User: The target is ferrous iron transport protein A from Micrococcales.

Target sequence: MTLHESPVGASFRVTAVRLSAPAALRLSEMGIRLGTLAYVSQRAAFGGRVVAVAGSRFALDGGTAGLIDVEALAGRP

Starting nanobody, numbered sequentially: QVQLQESGGGLVEAGGSLRLSCLGSGLTGRNYTMGWFRQAPGKEREFVASISLYLGVTNYADSVKGRFTISRDNAKNTVYLQMSSLKPEDTAVYYCAGYSVRSGYVWGQGTQVTVSS

This is the structural model for those sequences.
């Protein structure tokens, strides 16, 4: 499933990033990459999600969220 | 503080083209997502298009895919919406919007687009 389909409060692990190489690099510099553990803290604009990673929050637009594959986890990270 | 100003609205015949501009000021950093919503009379404001300023990822509502293109010019702090193959149902007030985690939504005042048959 993708991050776009993830509800608020869902914890997840990133299993793929289907962005272009330059965009994936920029996302990785923010801390979001293959294997990242995070949770959805709130909805964002434009169909997006705010994700919490290691105490920081990042807004990802709906297009970006639809290109990040995740696996759901039972609890929060 | 962030301020957004739309321009480029007007009257256009069906099948025509129009380019909207959104000039942003006070945008600190590059972690904003910018985009456009529209609101026709008697309807709810609906998403049209967005662009992530840092990632460059674009997204479109199904109703405008293939007809509208969003782009940005970082040197001018401007986001554009190129509209083509316009239809009467595209008639609406078009709002520029910006979003960041810190600021939430910021809205422009809107620009009228009217598509005549």
């Amino acid at each position: 499933m993708t991050l776009h389909e993830s509800p608020v409060g869902a914890s997840f692990r990133v299993t793929a990033v289907r962005l272009s190489a330059p965009a994936a690099l920029r996302l990785s510099e923010m801390g979001i990459r293959l294997g990242t553990l995070a949770y959805v803290s709130q909805r964002a604009a434009f169909g997006g999600r705010v994700v919490a990673v290691a105490g920081s929050r990042f807004a990802l637009d709906g297009g970006t969220a639809g290109l990040i594959d995740v696996e759901a986890l039972a609890g929060r990270p | 503080q962030v301020q957004l100003q739309e321009s480029g609205g007007g009257l256009v015949e069906a099948g025509g083209s129009l380019r909207l501009s959104c000039l942003g000021s006070g945008l600190t950093g590059r972690n904003y997502t910018m985009g456009w919503f529209r609101q026709a009379p008697g309807k709810e404001r609906e998403f049209v298009a967005s662009i992530s300023l840092y990632l460059g990822v674009t997204n479109y509502a199904d109703s405008v895919k293939g007809r509208f293109t969003i782009s940005r010019d970082n040197a001018k702090n401007t986001v554009y919406l190129q509209m083509s193959s316009l239809k009467p149902e595209d008639t609406a007030v078009y709002y520029c919007a910006g979003y960041s985690v810190r600021s939430g939504y910021v809205w422009g005042q809107g620009t009228q687009v009217t598509v005549s048959s």

Reply: Every structure here is computed, and every verdict on binding comes from a prediction of the interface rather than a measurement.

User: Round one puts asparagine in place of the binder's Gly35 in CDR1 and glycine in place of Ser52 in CDR2. The old residues graze the target's Phe46 and Asp61, respectively. What happens?

Reply: Predicted binding is weaker, so the starting design remains the template. The model cannot place the variant reliably, and either substitution could be responsible.

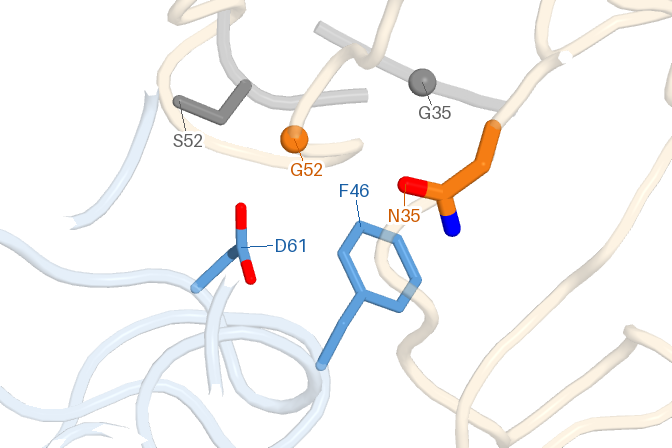
Asparagine in place of Gly35 and glycine in place of Ser52 near the target's Phe46 and Asp61, with old side chains gray, new ones orange and target residues blue. Throughout, dashed lines are the polar contacts of just the one model drawn; only those that persist from model to model count as bonds in the text.

User: Next, in CDR2, come alanine in place of Tyr54, which lies against the target's Arg26 and Met30, and serine in place of Asn59, which meets its Gly63.

Reply: Predicted binding is about the same, and the template stays. The smaller residues only brush the target's Arg26 and Gly63, but the binder's Leu55 gains contact with the target's Ala23, which may compensate.

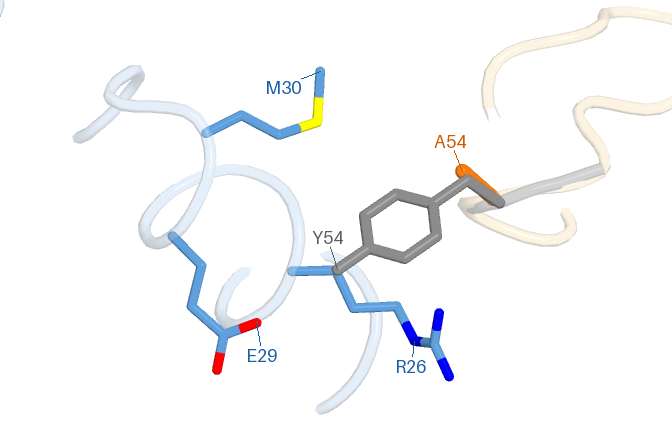
Alanine in place of Tyr54, by the target's Arg26, Glu29 and Met30.

User: What about glutamine in place of Leu55? This CDR2 leucine rests on the target's helical residues Arg26, Leu27 and Thr64.

Reply: The variant is less likely to bind, by the model, and is dropped. Its position is uncertain, but a polar amide probably suits the target's Leu27 and the hydrocarbon stem of its Arg26 poorly.

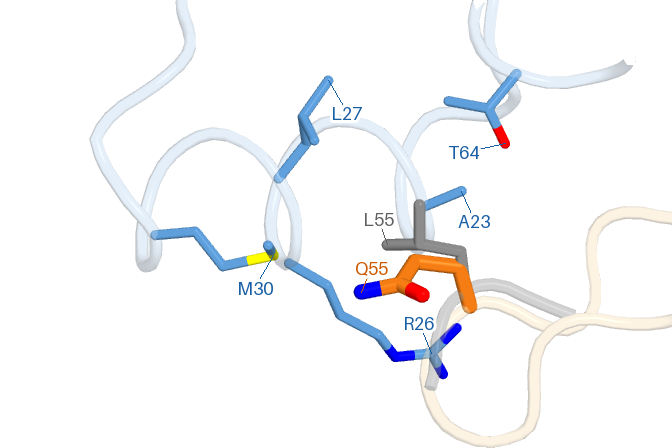
Glutamine in place of Leu55, overlaid on the earlier pose near the target's Arg26, Leu27 and Thr64.

User: Round four has tyrosine in place of Gly35, beside the target's Phe46, and asparagine in place of Tyr99, a CDR3 residue covering the target's Ala44, Ala45 and Ala59.

Reply: The predicted effect is negative, so neither is kept. No dependable pose emerges. Removing a broad ring from those alanines may be costly, though this pair cannot establish that.

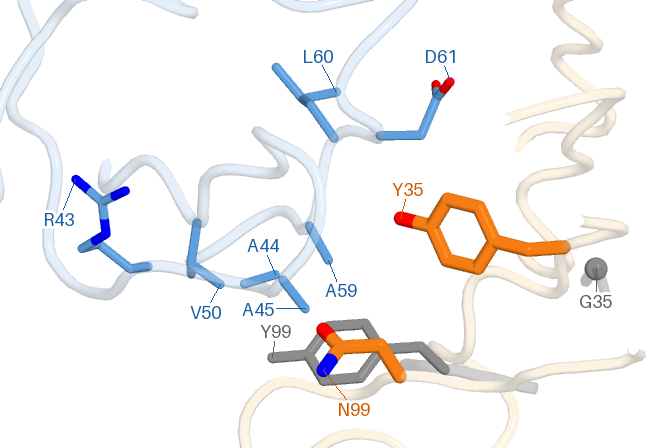
Asparagine in place of Tyr99 and tyrosine in place of Gly35, near the target's Ala44, Ala45 and Ala59.

User: And histidine in place of Tyr54, by the target's Arg26 and Met30, with phenylalanine in place of Tyr99, over those alanines?

Reply: This is predicted to destabilize the complex, and the template stands. Both positions stay aromatic, so a ring alone seems insufficient at one or both, but there is no trustworthy pose to explain why.

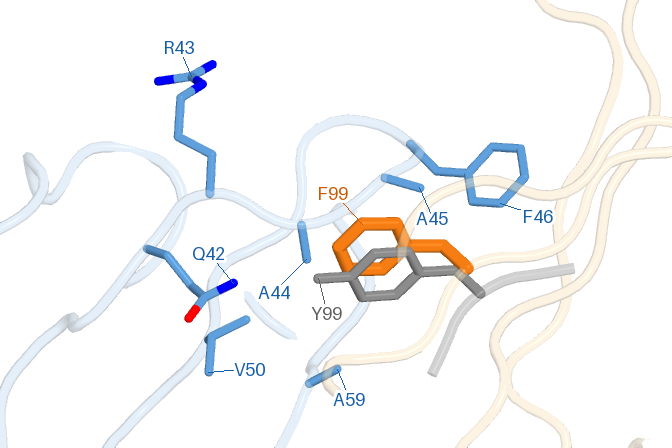
Phenylalanine in place of Tyr99, by the target's Ala44, Ala45 and Ala59.

User: Round six changes CDR3: methionine in place of Val101, which contacts the target's Val50, Arg57, Phe58 and Ala59, and glycine in place of Tyr105, which touches its Ala45.

Reply: Predicted binding is weaker, and the pair is discarded. The binding mode is unresolved. Both substitutions add flexibility, which might make the loop harder to seat on the target's strands.

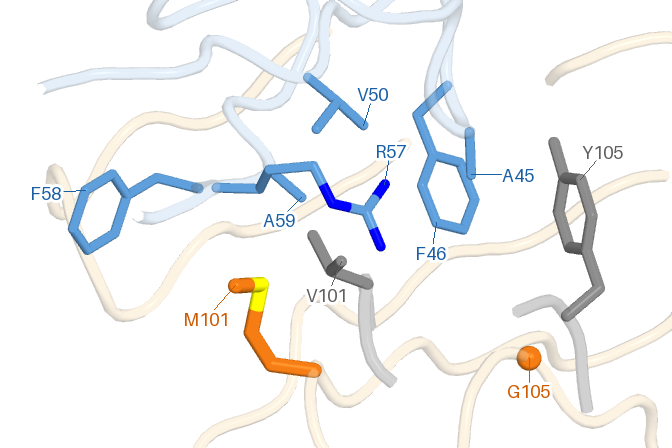
Methionine in place of Val101 and glycine in place of Tyr105, overlaid on the earlier pose near the target's Ala45, Val50 and Phe58.

User: What about isoleucine in place of Tyr105, next to the target's Ala45?

Reply: Predicted binding is stronger, and this becomes the template. Isoleucine keeps the Ala45 contact, while the binder's Tyr99 now reaches the target's Phe46. A smaller side chain may let its neighbors settle closer.

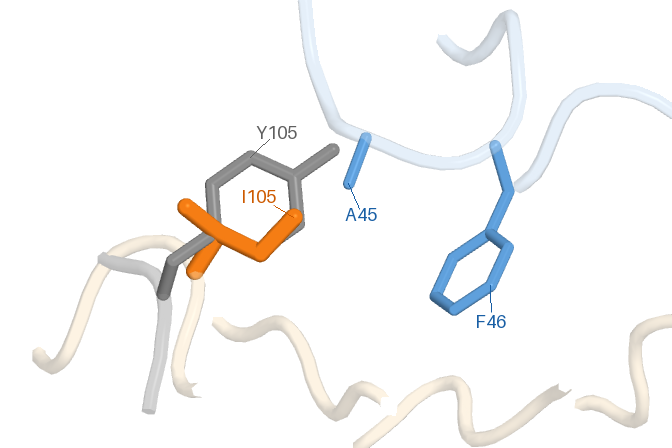
Isoleucine in place of Tyr105, beside the target's Ala45 and Phe46.

User: Round eight puts alanine in place of Leu55, the residue against the target's Arg26, Leu27 and Thr64.

Reply: The variant is far less likely to bind, by the model, and is set aside. It has no reliable placement. Alanine is nonpolar but probably too short to fill leucine's space.

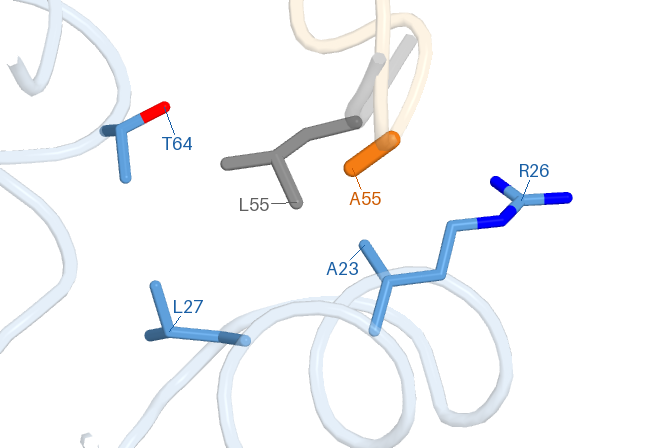
Alanine in place of Leu55, overlaid on the earlier pose near the target's Arg26, Leu27 and Thr64.

User: And serine in place of Tyr54, whose ring meets the target's Arg26 and Met30?

Reply: Predicted binding is much weaker, so the template holds. The model settles on no pose. Lost ring contact cannot be the whole explanation, since alanine was tolerated here, albeit with a second substitution and an earlier template.

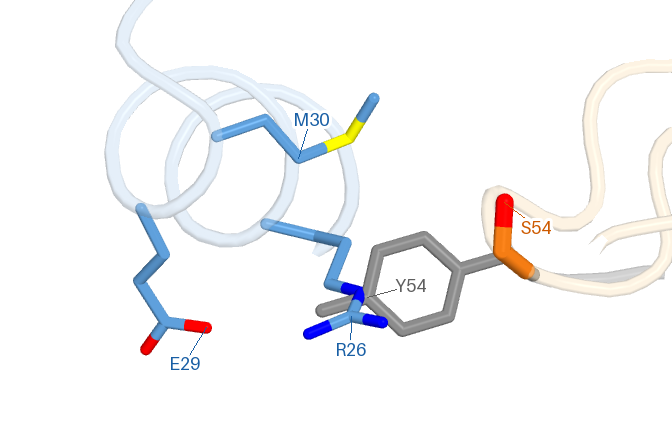
Serine in place of Tyr54, near the target's Arg26, Glu29 and Met30.

User: Round ten brings glutamine in place of Leu55 to the current template, where leucine still contacts the target's Arg26, Leu27 and Thr64.

Reply: The predicted effect is strongly negative, and leucine stays. Again the pose is uncertain. Glutamine is close to leucine in size, so its polarity is the likely problem.

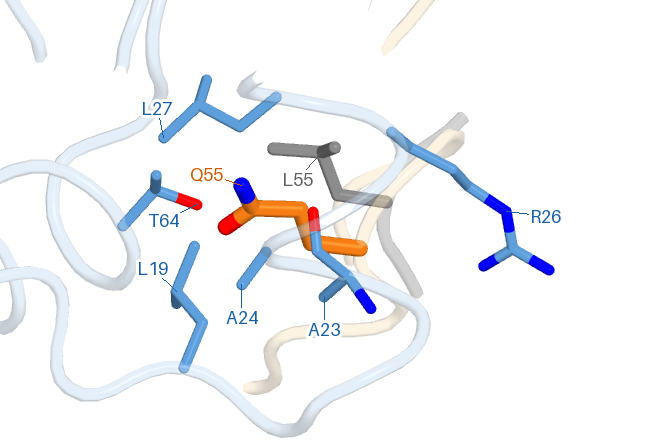
Glutamine in place of Leu55, overlaid on the earlier pose by the target's Ala23, Arg26 and Leu27.

User: Next are isoleucine in place of Val101, now touching the target's Val50 and Ala59, and glutamine in place of Ile105, on its Ala45.

Reply: Together they are predicted to stabilize the complex, and both enter the template. Ile101 reaches the target's Arg57 and Phe58 as well, Gln105 retains the Ala45 contact, and the binder's Asn31 gains a hydrogen bond to the backbone of the target's Ala59. The slightly longer branched side chain may fit the strands better, though neither substitution can be credited alone.

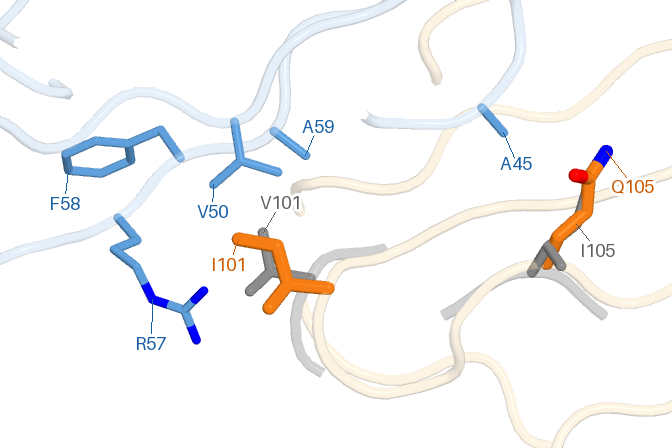
Isoleucine in place of Val101 and glutamine in place of Ile105, with the target's Ala45, Val50, Arg57, Phe58 and Ala59.

User: Round twelve has phenylalanine in place of Leu55, on the target's Arg26, Leu27 and Thr64, and tryptophan in place of Ile101, on its Val50, Arg57, Phe58 and Ala59.

Reply: Predicted binding is weaker, and neither is carried forward. Phe55 spreads onto the target's Ala23, Met30 and Leu60, but Trp101 trades the target's Phe58 and Ala59 for Gln42, and the binder's Tyr54 leaves the target's Met30. The bulky rings may displace contacts that matter more than those they add.

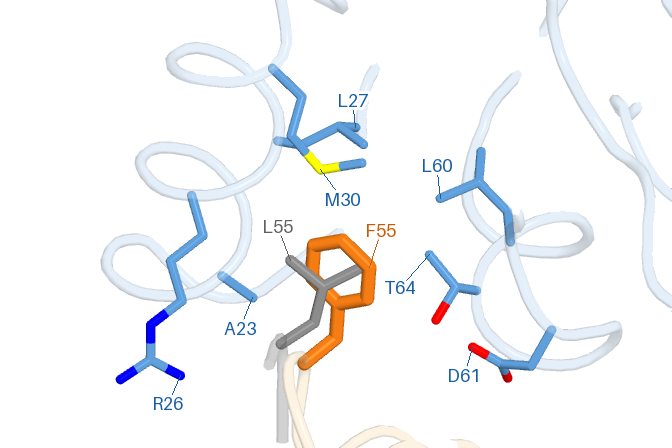
Phenylalanine in place of Leu55, among the target's Ala23, Arg26, Leu27, Met30 and Leu60.

User: In CDR1, what about isoleucine in place of Thr33, which touches the target's Phe46 and Asp61, with tyrosine in place of Gly35, which skims that Phe46?

Reply: The predicted effect is positive, giving a new template. Ile33 lies along the target's Ala59, Leu60 and Asp61. The target's Phe46 exchanges the binder's Phe47 and Ser50 for Tyr35, Gln105 and Trp107. The binder's Asn59 forms a hydrogen bond with the target's Asp61, and its Arg72 no longer sits close to the target's like-charged Arg26.

Better nonpolar packing and less repulsion may both contribute. Tyr35 also appeared in round four, so its effect there probably depended on the accompanying residues.

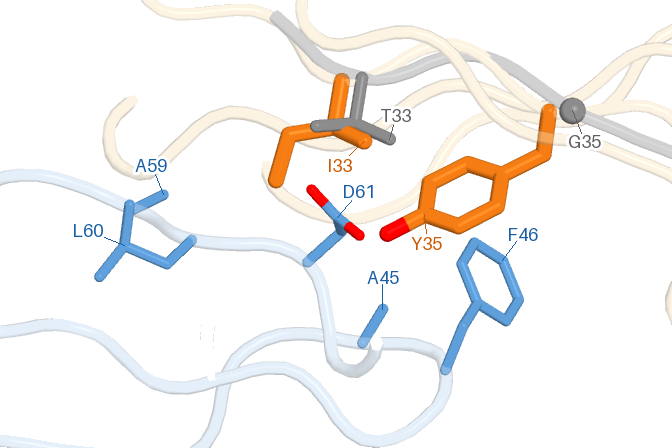
Isoleucine in place of Thr33 and tyrosine in place of Gly35, by the target's Phe46, Ala59, Leu60 and Asp61.

User: Round fourteen puts glycine in place of Leu55, which now rests against the target's Arg26, Leu27 and Phe58.

Reply: Predicted binding is far weaker, and the template is unchanged. Glycine makes only glancing contact with the target's Arg26, and the binder's Tyr54 loses a hydrogen bond to the target's Glu29. Leucine probably both fills a hydrophobic space and steadies its neighbor.

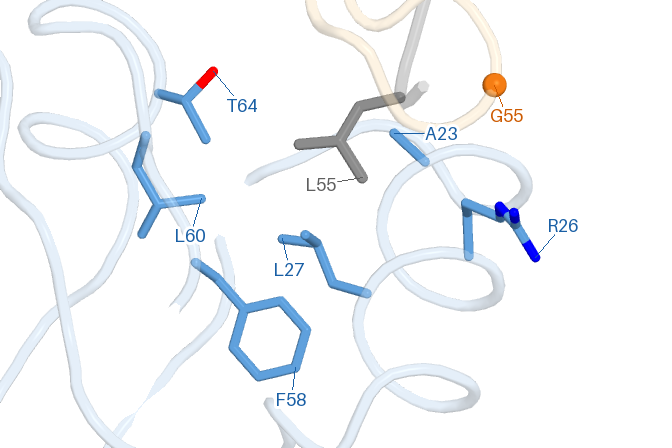
Glycine in place of Leu55, near the target's Arg26, Leu27 and Phe58.

User: And arginine in place of that same Leu55, with glutamine in place of Tyr99, which covers the target's Ala44, Ala45 and Ala59?

Reply: This is predicted to destabilize the complex severely, and both are dropped. No credible pose is found. Arginine would bring positive charge near the target's Arg26, and glutamine would remove the ring from the alanines; either could hurt.

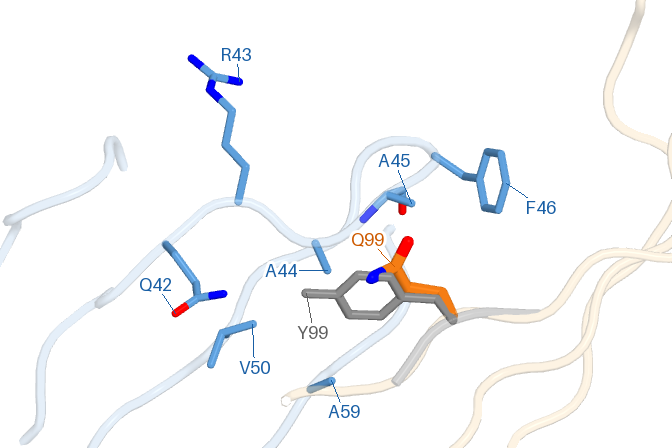
Glutamine in place of Tyr99, overlaid on the earlier pose near the target's Ala44, Ala45 and Ala59.

User: Round sixteen has two CDR2 substitutions: alanine in place of Ile51, which has no consistent target contact, and histidine in place of Val57, which lightly touches the target's Leu19, Ala23 and Thr64.

Reply: The model sees little change in binding, so the template stays. Ala51 makes no lasting contact either. His57 sits against the target's Leu19 and Thr64, and the binder's Ser50 gains a hydrogen bond to the target's Asp61, without evident benefit.

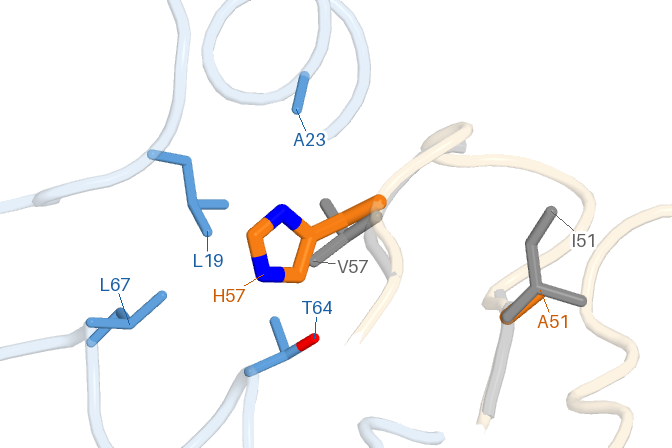
Histidine in place of Val57 and alanine in place of Ile51, with the target's Leu19, Ala23 and Thr64.

User: What about glutamate in place of Asn31, a CDR1 residue against the target's Phe58, and tyrosine in place of Ile33, along its Ala59, Leu60 and Asp61?

Reply: The variant is less likely to bind, by the model, and is not kept. Those contacts persist, and the binder's Tyr33 and Tyr35 form hydrogen bonds to the target's backbone at Ala45 and Phe46, respectively. However, the binder's Asn59 loses its bond to the target's Asp61. That loss, or a charge beside the target's Phe58, may outweigh the gains.

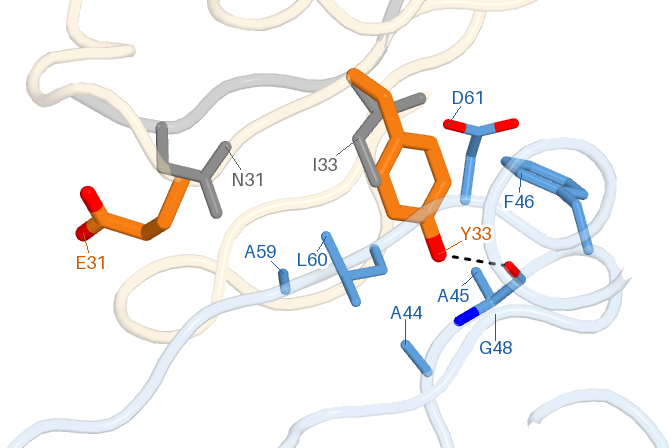
Tyrosine in place of Ile33 and glutamate in place of Asn31, with the target's Ala45, Phe46, Ala59 and Asp61.

User: Next come phenylalanine in place of that Ile33 and tryptophan in place of Tyr54, which contacts the target's Arg26, Met30 and Phe58 and hydrogen-bonds to its Glu29.

Reply: The predicted effect is strongly negative, and the template remains. Phe33 adds the target's Ala44 to isoleucine's contacts. Trp54 reaches the target's Leu27 and Leu60 and makes backbone hydrogen bonds involving its Arg26 and Ala59, but loses the Glu29 bond. The larger rings may strain the fit, although the contacts do not explain so large a decline.

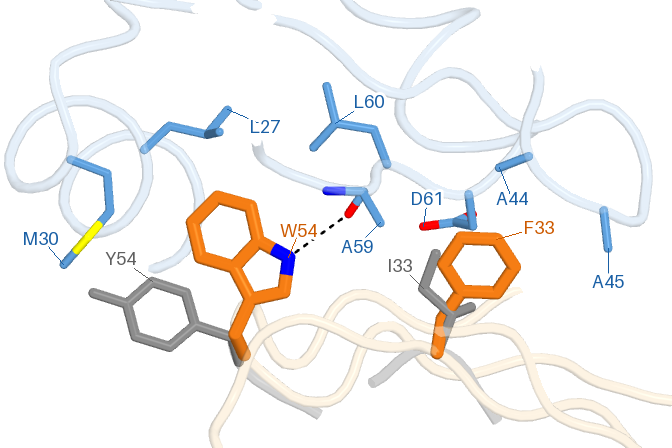
Tryptophan in place of Tyr54 and phenylalanine in place of Ile33, by the target's Leu27, Met30, Ala59 and Leu60.

User: And histidine in place of Val57 by itself, where valine brushes the target's Leu19, Ala23 and Thr64?

Reply: Predicted binding is essentially unchanged, so valine stays. Histidine again leans on the target's Leu19 and Thr64, suggesting that extra contact here adds little.

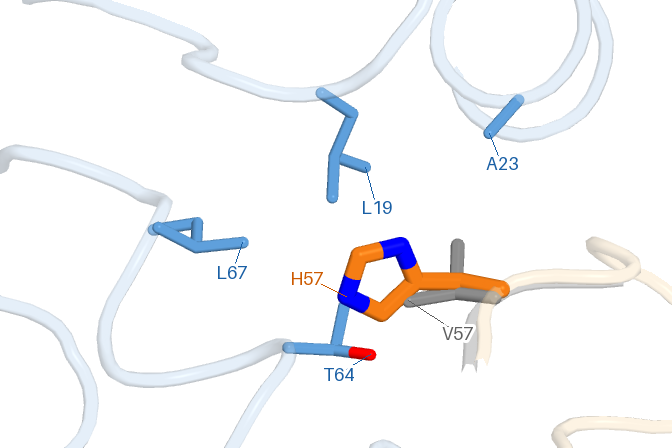
Histidine in place of Val57, near the target's Leu19, Ala23 and Thr64.

User: Which design is best overall?

Reply: The template from round thirteen, with isoleucine in place of Thr33, tyrosine in place of Gly35, isoleucine in place of Val101 and glutamine in place of Tyr105. Its predicted binding is far stronger than the starting design's, and the modelled interface is moderately confident.

Its sequence is: QVQLQESGGGLVEAGGSLRLSCLGSGLTGRNYIMYWFRQAPGKEREFVASISLYLGVTNYADSVKGRFTISRDNAKNTVYLQMSSLKPEDTAVYYCAGYSIRSGQVWGQGTQVTVSS

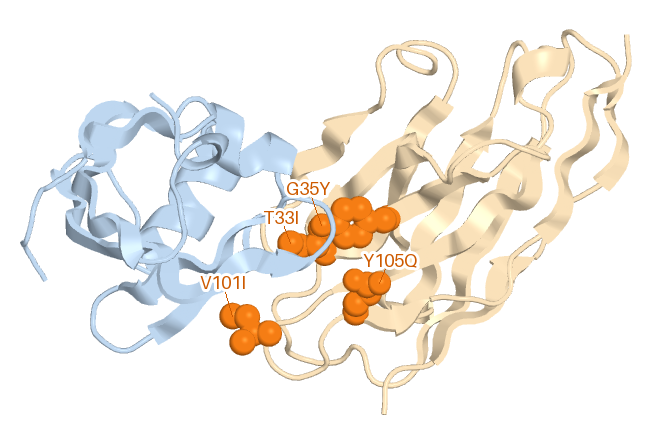
The whole final complex, with the target pale blue, the binder pale orange and side chains that differ from the start as orange spheres.

User: What does this target want from a binder?

Reply: The predictions favor fitted hydrophobic contact, most clearly leucine at binder position 55, against the target's Arg26, Leu27 and Phe58. Beside it, Tyr54 covers the target's Met30 and hydrogen-bonds to its Glu29.

Along the target's strands, they favor the binder's branched Ile33 and Ile101 and its Tyr99 over the alanines, though these positions only changed in pairs. The target's Phe46 is surrounded by the binder's Tyr35, Phe37, Ala97, Gln105 and Trp107, while the binder's Asn59 offers a polar partner to the target's Asp61.

The predictions argue against small or polar residues at binder position 55, serine at 54 and, more tentatively, replacing Tyr99 or putting bulky rings at 33 and 101. Added contacts alone do not ensure stronger predicted binding.